# A helical minibinder against a streptococcal XerD-like recombinase

A phenylalanine on a short helix is the landmark of this site on the XerD-like tyrosine recombinase of Streptococcus. Beside it run strands that offer an isoleucine and a methionine, and farther along, another helix presents an aspartate and an arginine.

Target sequence: MITFISKFLASKSLTLNSQKSYLYDLQQFAEIIGEEVTPNKLKLYEQSLADLKVSAKKRKISAVNQFLFFLYENEVLDRFYKIKNKEKLPLLTPAYQEVDLSVLYRKIGDSKGQLIALLIVELGLSPSEIIQLKWENIALEFQVLTIVNEKVMRILEIPQLLLPYLEGEHKAVYLFDNKGEAYSRQWLFQKLNYYLASVDLSQMTAQKLREQYIIKEKNKGTAILDLTRKLGLKSPVTLEKYFKN

The binder has 68 residues and lays two helices across this surface.

Starting sequence: STPEERRERADKVFLARLQNMLAYATRKLEEEKAAGSPSQLKIETYTLHIEAAIEEIGETLERLASYQ

Co-folded model of the target and the binder:
């Protein structure tokens, strides 16, 4: 086993620092495995990594898996043994990326869950704000909507795409009216989650939909302080992670 | 058009909408104050709408000035 480490390293185009790192990791592996690779010995090696930081564990498992594949290719092993890494190697994707949510705009009958989802992804409203929203606060003739919180109002522009979902004659007090009173947040989550499951978006949540609103506004060039105001936040601190790089 | 030019055009439209809302809320407030039986709840509501519109107009004008 240890005699093949030098042959493996020679087969790769590595910088001096990378070669030292691989050598160190593979020597530790060989110390635990000995001369034969068996499923039980691989399990012992895996257990020896349990207390390492995620980045160090990933590096060692990657090096070991490459070496095990080299041993299989060179007929030293009769099969490819691979240590399962429950943490997949990250694809090079940008953090905080727009998701395809086009299904939300295919209007289906009388779906309260659909409208809840659209209010979050288009306006960034919280669950509490949605259940408290009144028809008197929706001024379609001016394409604006007001959110009232403890006698403080903020004004949001209603996106053109949302207008068809709000049109019509409305006699109730609340947008989601429970015999003249607001529904609970629990009611909202039930309606939202049922709808999202029905359109194969069971992985989405109210928070992830609000995240999509934030990402979309940032990508349109909205300044962080303007977005702070649009969300009714006291400070930009919770938004800073979306505006880094 | 550039992203800044698009933001400027959007803010001009929003400003016009806010000014129309302000004019409407101001008229409704004066109508309610002059009513035979004024509603204090309606007066408070229109006053809050007026205050919010004035604040948002100010913020929008600042953004529009920044595009110069």
């Amino acid at each position: 086993m240890i005699t093949f480490i030098s042959k493996f390293l020679a087969s790769k185009s590595l910088t001096l620092n990378s070669q030292k790192s691989y050598l160190y990791d593979l020597q530790q592996f060989a110390e635990i495995i000995g001369e034969e690779v068996t499923p039980n010995k691989l399990k012992l090696y895996e257990q020896s990594l349990a207390d390492l930081k995620v980045s160090a564990k990933k590096r060692k498992i990657s090096a070991v898996n490459q070496f095990l594949f080299f041993l299989y290719e060179n007929e030293v092993l009769d099969r490819f043994y691979k240590i399962k890494n429950k943490e997949k190697l990250p694809l090079l994707t940008p953090a905080y990326q727009e998701v395809d949510l086009s299904v939300l705009y295919r209007k289906i009958g009388d779906s309260k869950g659909q409208l809840i989802a659209l209010l979050i992804v288009e306006l960034g409203l919280s669950p509490s704000e949605i259940i408290q929203l009144k028809w008197e606060n929706i001024a379609l003739e001016f394409q604006v909507l007001t959110i009232v919180n403890e006698k403080v109002m903020r004004i949001l522009e209603i996106p053109q795409l949302l207008l068809p979902y709000l049109e019509g004659e409305h006699k109730a007090v609340y947008l989601f009216d429970n015999k003249g009173e607001a529904y609970s947040r629990q009611w909202l989550f039930q309606k939202l989650n049922y709808y999202l499951a029905s359109v194969d978006l069971s992985q989405m949540t109210a928070q992830k939909l609000r995240e999509q609103y934030i990402i979309k506004e940032k990508n349109k060039g909205t300044a962080i302080l303007d977005l702070t105001r649009k969300l009714g936040l006291k400070s930009p601190v919770t938004l800073e992670k979306y505006f880094k790089n | 058009s550039t992203p800044e030019e698009r933001r400027e055009r959007a803010d001009k439209v929003f400003l016009a909408r806010l000014q129309n809302m302000l004019a409407y809320a101001t008229r409704k407030l004066e109508e309610e104050k002059a009513a035979g039986s004024p509603s204090q709840l309606k007066i408070e509501t229109y006053t809050l709408h007026i205050e919010a519109a004035i604040e948002e107009i100010g913020e929008t004008l600042e953004r529009l000035a920044s595009y110069q």

All structures and binding outcomes here are predictions, with no experiment behind them. Each mutant is made from the current lead, initially the starting design, and compared with it.

## Around the target's Phe142 and Ile155

The first mutant changes binder Arg17 to Thr and Met21 to Trp. Arg17 lies against the target's Phe142, hydrogen-bonds to Gln143 and forms a salt bridge with Glu157, while Met21 touches Phe142 and Ile155. With both changes, binding would probably be compromised. No reliable pose emerges, and either the lost charge or the added bulk could be responsible.

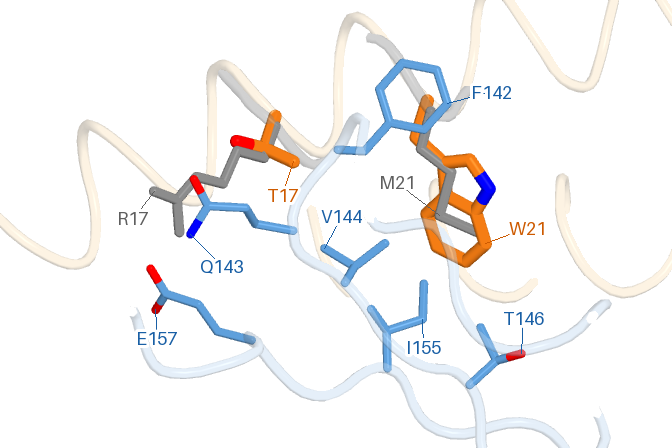
Arg17 to Thr and Met21 to Trp near Phe142, Ile155 and Glu157, with old side chains gray, new ones orange and target residues blue. Only one of the repeated predictions is pictured each time, with dashes for its possible hydrogen bonds; the description keeps to bonds found in a majority of the models.

On the binder's second helix, His49 goes to Gln and Ala53 to Ser. The histidine rests on the target's Thr146 and Met153, and the alanine grazes Ile155. For predicted binding, the pair is about neutral, and the current lead stays. The pose is too uncertain to say what either new side chain does.

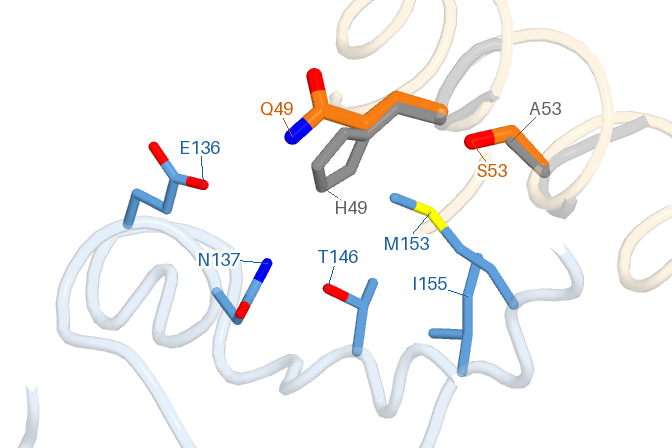
His49 to Gln and Ala53 to Ser, with target Thr146, Met153 and Ile155.

Binder Met21 to Leu alters only the residue spanning the target's Phe142 and Ile155. The computed result is essentially no change in affinity, and methionine stays. Leucine keeps Phe142 but loses Ile155, while binder Glu55 gains a salt bridge to target Arg229, which may compensate.

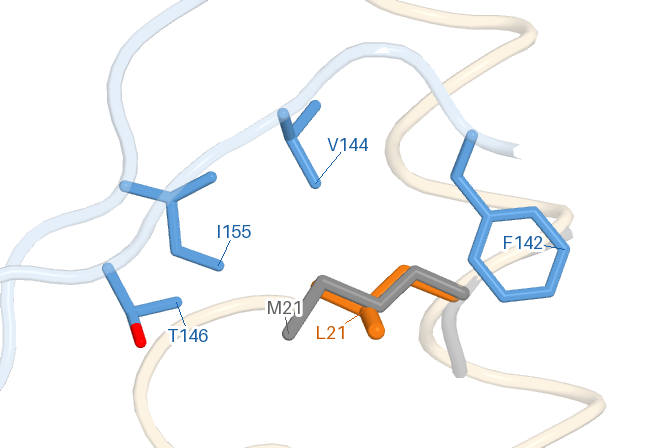
Met21 to Leu beside target Phe142 and Ile155.

Binder Phe14 to Ser comes with Ala53 to Ile. The ring covers the target's Ile155 and Glu157, whereas the alanine hardly reaches Ile155. Together they probably impair binding. The mutant cannot be placed with confidence; losing the aromatic cover is a plausible cause, though crowding at position 53 could contribute.

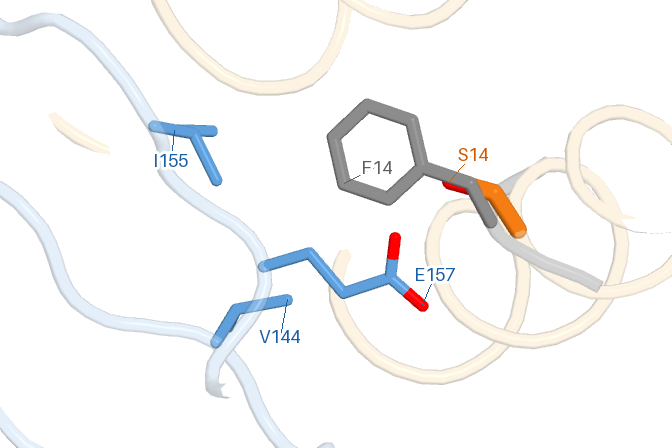
Phe14 to Ser, with target Val144, Ile155 and Glu157.

Asn20 to Trp enlarges a binder residue that leans on target Phe142. Modelling suggests that the binder loses affinity, and it yields no dependable pose. Aromatic rings often pair well, but there may be too little room here for an indole.

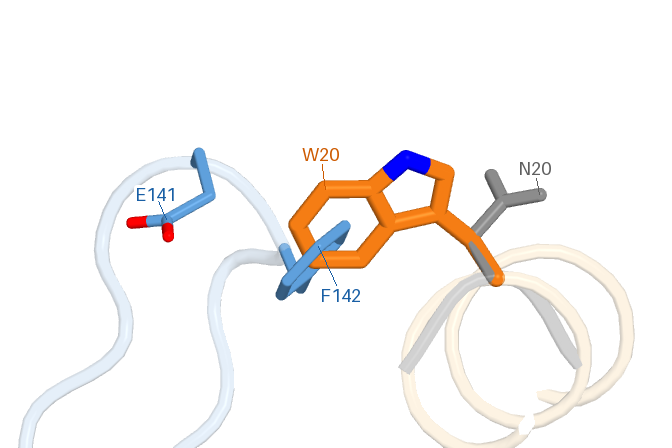
Asn20 to Trp near target Glu141 and Phe142.

Binder Met21 to Ile puts another hydrophobic residue at the contact with Phe142 and Ile155. The predicted grip on the target loosens, and the pose is unresolved. Since leucine is tolerated, shape is the likely issue: isoleucine branches right beside the helical backbone.

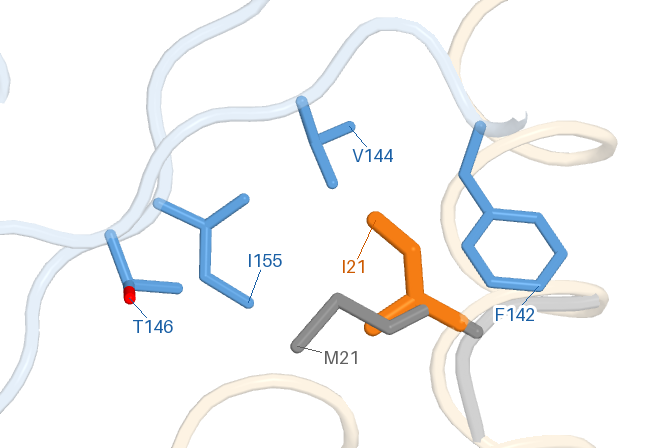
Met21 to Ile among target Phe142, Val144, Thr146 and Ile155.

Binder Leu48, which sits against target Met153, changes to Phe. Binding would probably suffer. Although methionine often accommodates aromatic rings, this one may be too large or rigid for the space, a guess that the uncertain pose cannot confirm.

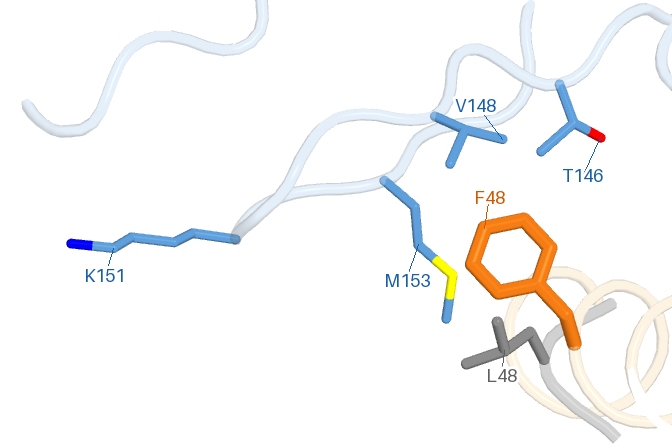
Leu48 to Phe near target Val148 and Met153.

## The charged rim and the patch within it

Binder Arg17 to Leu replaces the side chain that reaches the target's Phe142, Gln143 and Glu157. For predicted binding, this is detrimental. There is no trustworthy pose, but leucine can supply neither the hydrogen bond nor the salt bridge, so the polar tip probably matters. That would also fit the earlier threonine mutant.

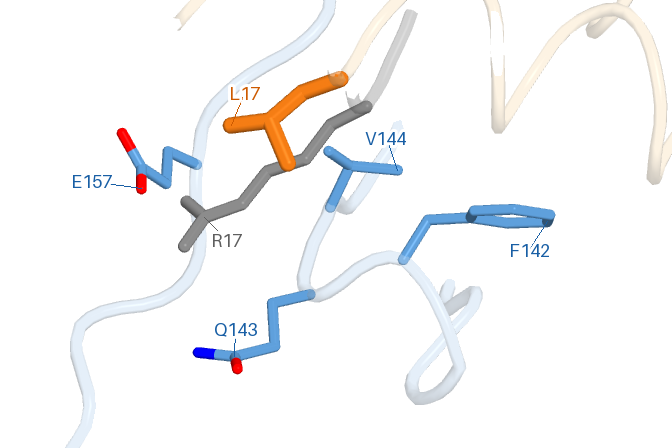
Arg17 to Leu, with target Phe142, Gln143 and Glu157.

Glu56 to Gln and Glu59 to Lys make the binder's second helix more positive. Glu56 only brushes target Ile155, and Glu59 lies along Arg229. The calculation returns a loss in affinity and no settled pose. Repulsion between lysine and Arg229 is a reasonable suspect, but the two changes cannot be separated.

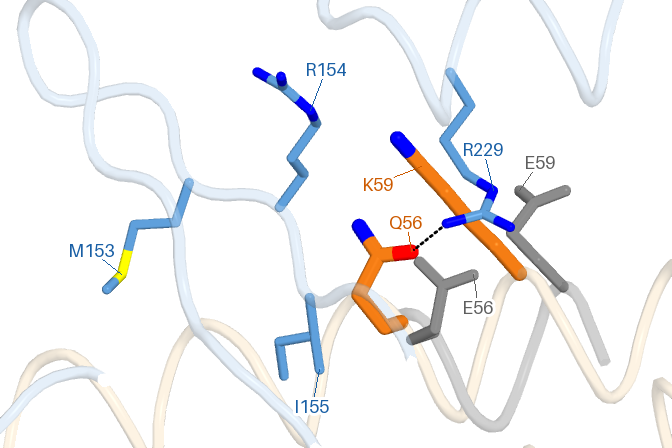
Glu56 to Gln and Glu59 to Lys near target Ile155 and Arg229.

Binder Arg7 to His is paired with Arg63 to Asn. Arg7 touches the target's loop at Gly221, while Arg63 forms a salt bridge with Asp226, close to the like charge of Arg229. The pair probably impairs binding. Placement is doubtful, and either shorter side chain may fall short of its partner.

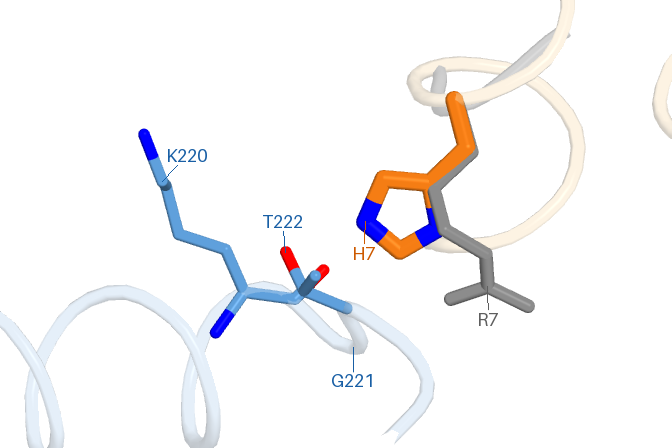
Arg7 to His beside target Lys220, Gly221 and Thr222.

Binder Met21 to Glu brings a charge to the contact with target Phe142 and Ile155. In the model, the binder loses affinity and has no well-defined position. Burying a carboxylate against nonpolar side chains probably costs too much in lost hydration.

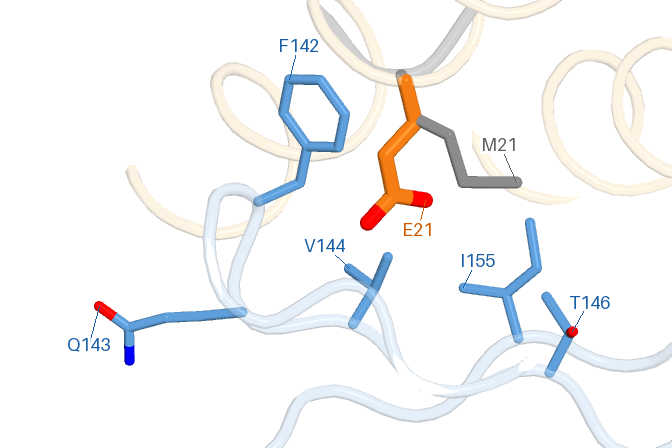
Met21 to Glu facing target Phe142 and Ile155.

Met21 to His, with Glu56 to Asp, alters that same contact and shortens the binder acid at the edge of target Ile155. The computed grip loosens, again without a firm pose. A polar ring may suit this patch poorly, although the aspartate could share the blame.

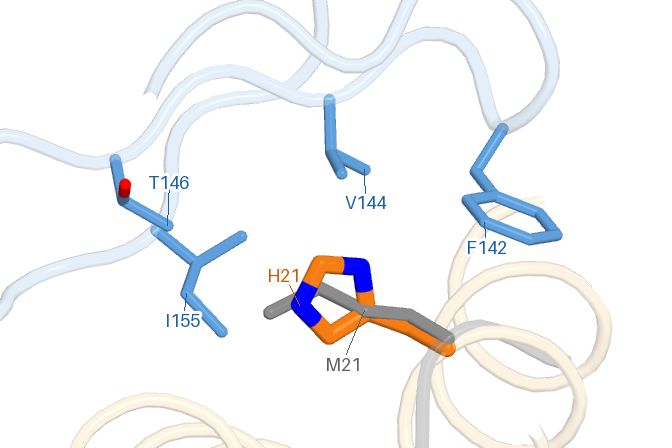
Met21 to His, with target Phe142, Val144 and Ile155.

## The flanks at the target's Phe142 and Asp226

On the binder's first helix, Tyr24 changes to His and Glu30 to Ala. The tyrosine lies against target Phe142, and the glutamate has no consistent partner on the target. Binding would probably be greatly improved, and this mutant becomes the current lead, carrying both changes forward.

His24 still touches Phe142, and Ala30 makes no lasting contact. The new interactions are on the second helix: Thr45 meets target Glu136, Leu48 reaches Val148, and Glu56 hydrogen-bonds to the backbone of Ile155. Binder Arg63 is also no longer close to target Arg229. This suggests that the binder reseats, perhaps because the ring is smaller or because alanine favors the helix, but neither change is tested alone.

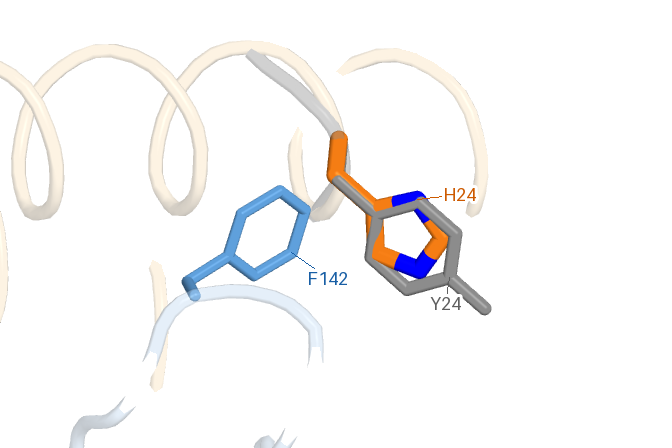
Tyr24 to His against target Phe142, with the old binder laid onto the new pose.

Ser66 to Arg lengthens a residue near the binder's C-terminus that has no regular target contact. As far as predicted binding goes, it is beneficial, and it joins the current lead. Arg66 forms a salt bridge with target Asp226, probably helping by bringing a positive charge across a gap that serine cannot span.

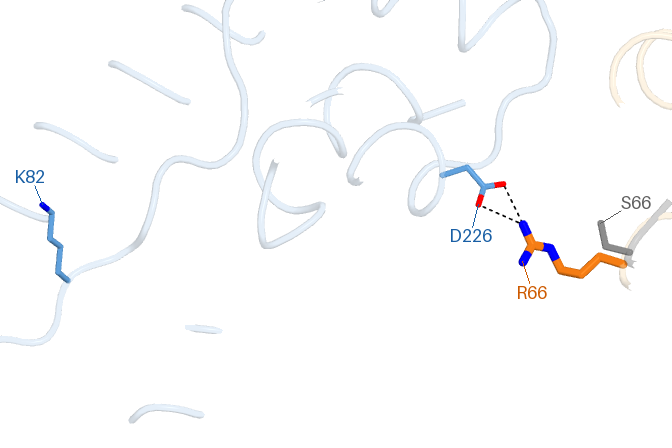
Ser66 to Arg, with target Lys82 and Asp226.

## Along the binder's second helix

Glu51 to Gly removes a binder side chain that only skims target Met153. This probably makes no difference to binding, and it is not kept. Glycine's contact is just as marginal, suggesting that the position contributes little.

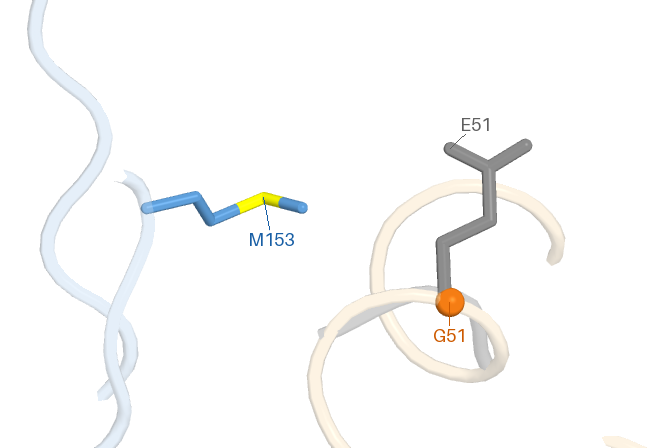
Glu51 to Gly beside target Met153.

Binder Thr45, which in the current lead touches and hydrogen-bonds to target Glu136, changes to Arg. Modelling suggests that affinity holds about level, so threonine stays. Arginine keeps the contact and swaps the hydrogen bond for a salt bridge, apparently an even trade.

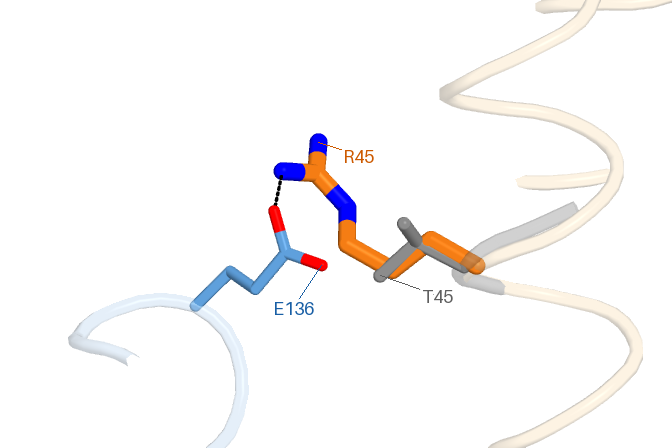
Thr45 to Arg beside target Glu136.

Binder His49 to Gly removes a ring that now hydrogen-bonds to the target's Asn137 and the backbone of Glu136. The predicted grip loosens sharply. The binder adopts a different pose, with Gly49 faintly contacting target Lys43, Leu44 and Gln47. The histidine probably helps set the binder's position, a job that the earlier glutamine might partly do, and glycine may also weaken the helix.

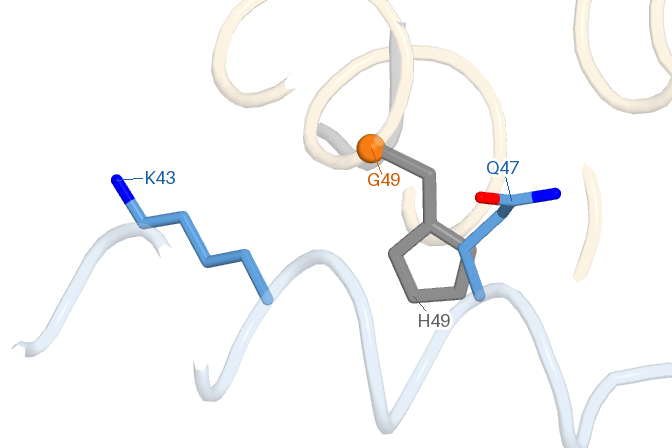
His49 to Gly near target Lys43 and Gln47, with the old binder laid onto the new pose.

Binder Arg63 to Leu replaces a residue that still lies against target Asp226, though now without a salt bridge. The computed result is a large loss in affinity, with no credible pose. Leucine may be a poor neighbor for the aspartate, but that contact alone does not explain the size of the drop.

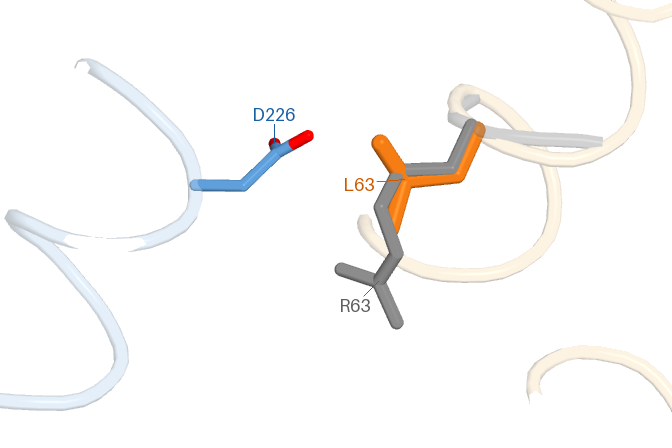
Arg63 to Leu beside target Asp226, with the mutant laid onto the earlier pose.

## The whole interface

The best design of the series carries Tyr24 to His, Glu30 to Ala and Ser66 to Arg. It is predicted to bind far better than the start, and its interface is modelled with confidence.

Final sequence: STPEERRERADKVFLARLQNMLAHATRKLAEEKAAGSPSQLKIETYTLHIEAAIEEIGETLERLARYQ

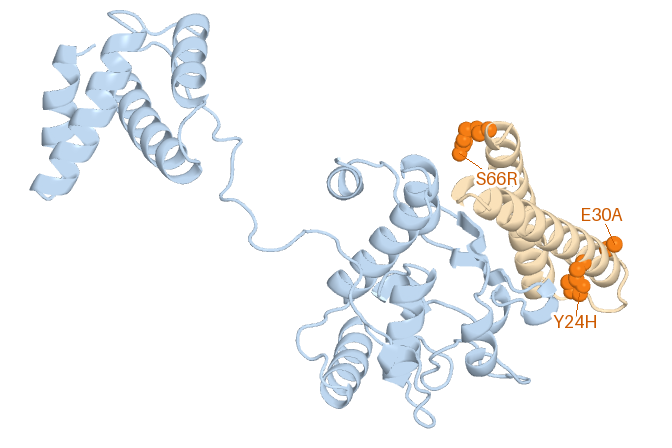
The final complex, with the target pale blue, the binder pale orange and side chains that differ from the start as orange spheres.

The predictions favor a well-fitted, largely nonpolar center. Binder Phe14, Leu18, Met21 and Ala52 cover target Ile155, Leu48 meets Val148 and Met153, and Asn20, Met21 and His24 surround Phe142. Position 21 accepts methionine or leucine but fares worse with isoleucine or glutamate, and large aromatics are disfavored at 20 and 48. Histidine at 24 is favored in combination with alanine at 30.

Around that center, the models prefer polar side chains matched to the target: Arg17 for Gln143 and Glu157, a hydrogen-bonding residue at 49 for Glu136 and Asn137, glutamates at 56 and 59 toward Arg229, and arginines at 63 and 66 beside Asp226. Arg7 adds hydrogen bonds to the target backbone at Lys220 and Gly221, while positions 45 and 51 appear more forgiving. Avoid leucine at 17 and, above all, glycine at 49 or leucine at 63, which bring the largest predicted losses.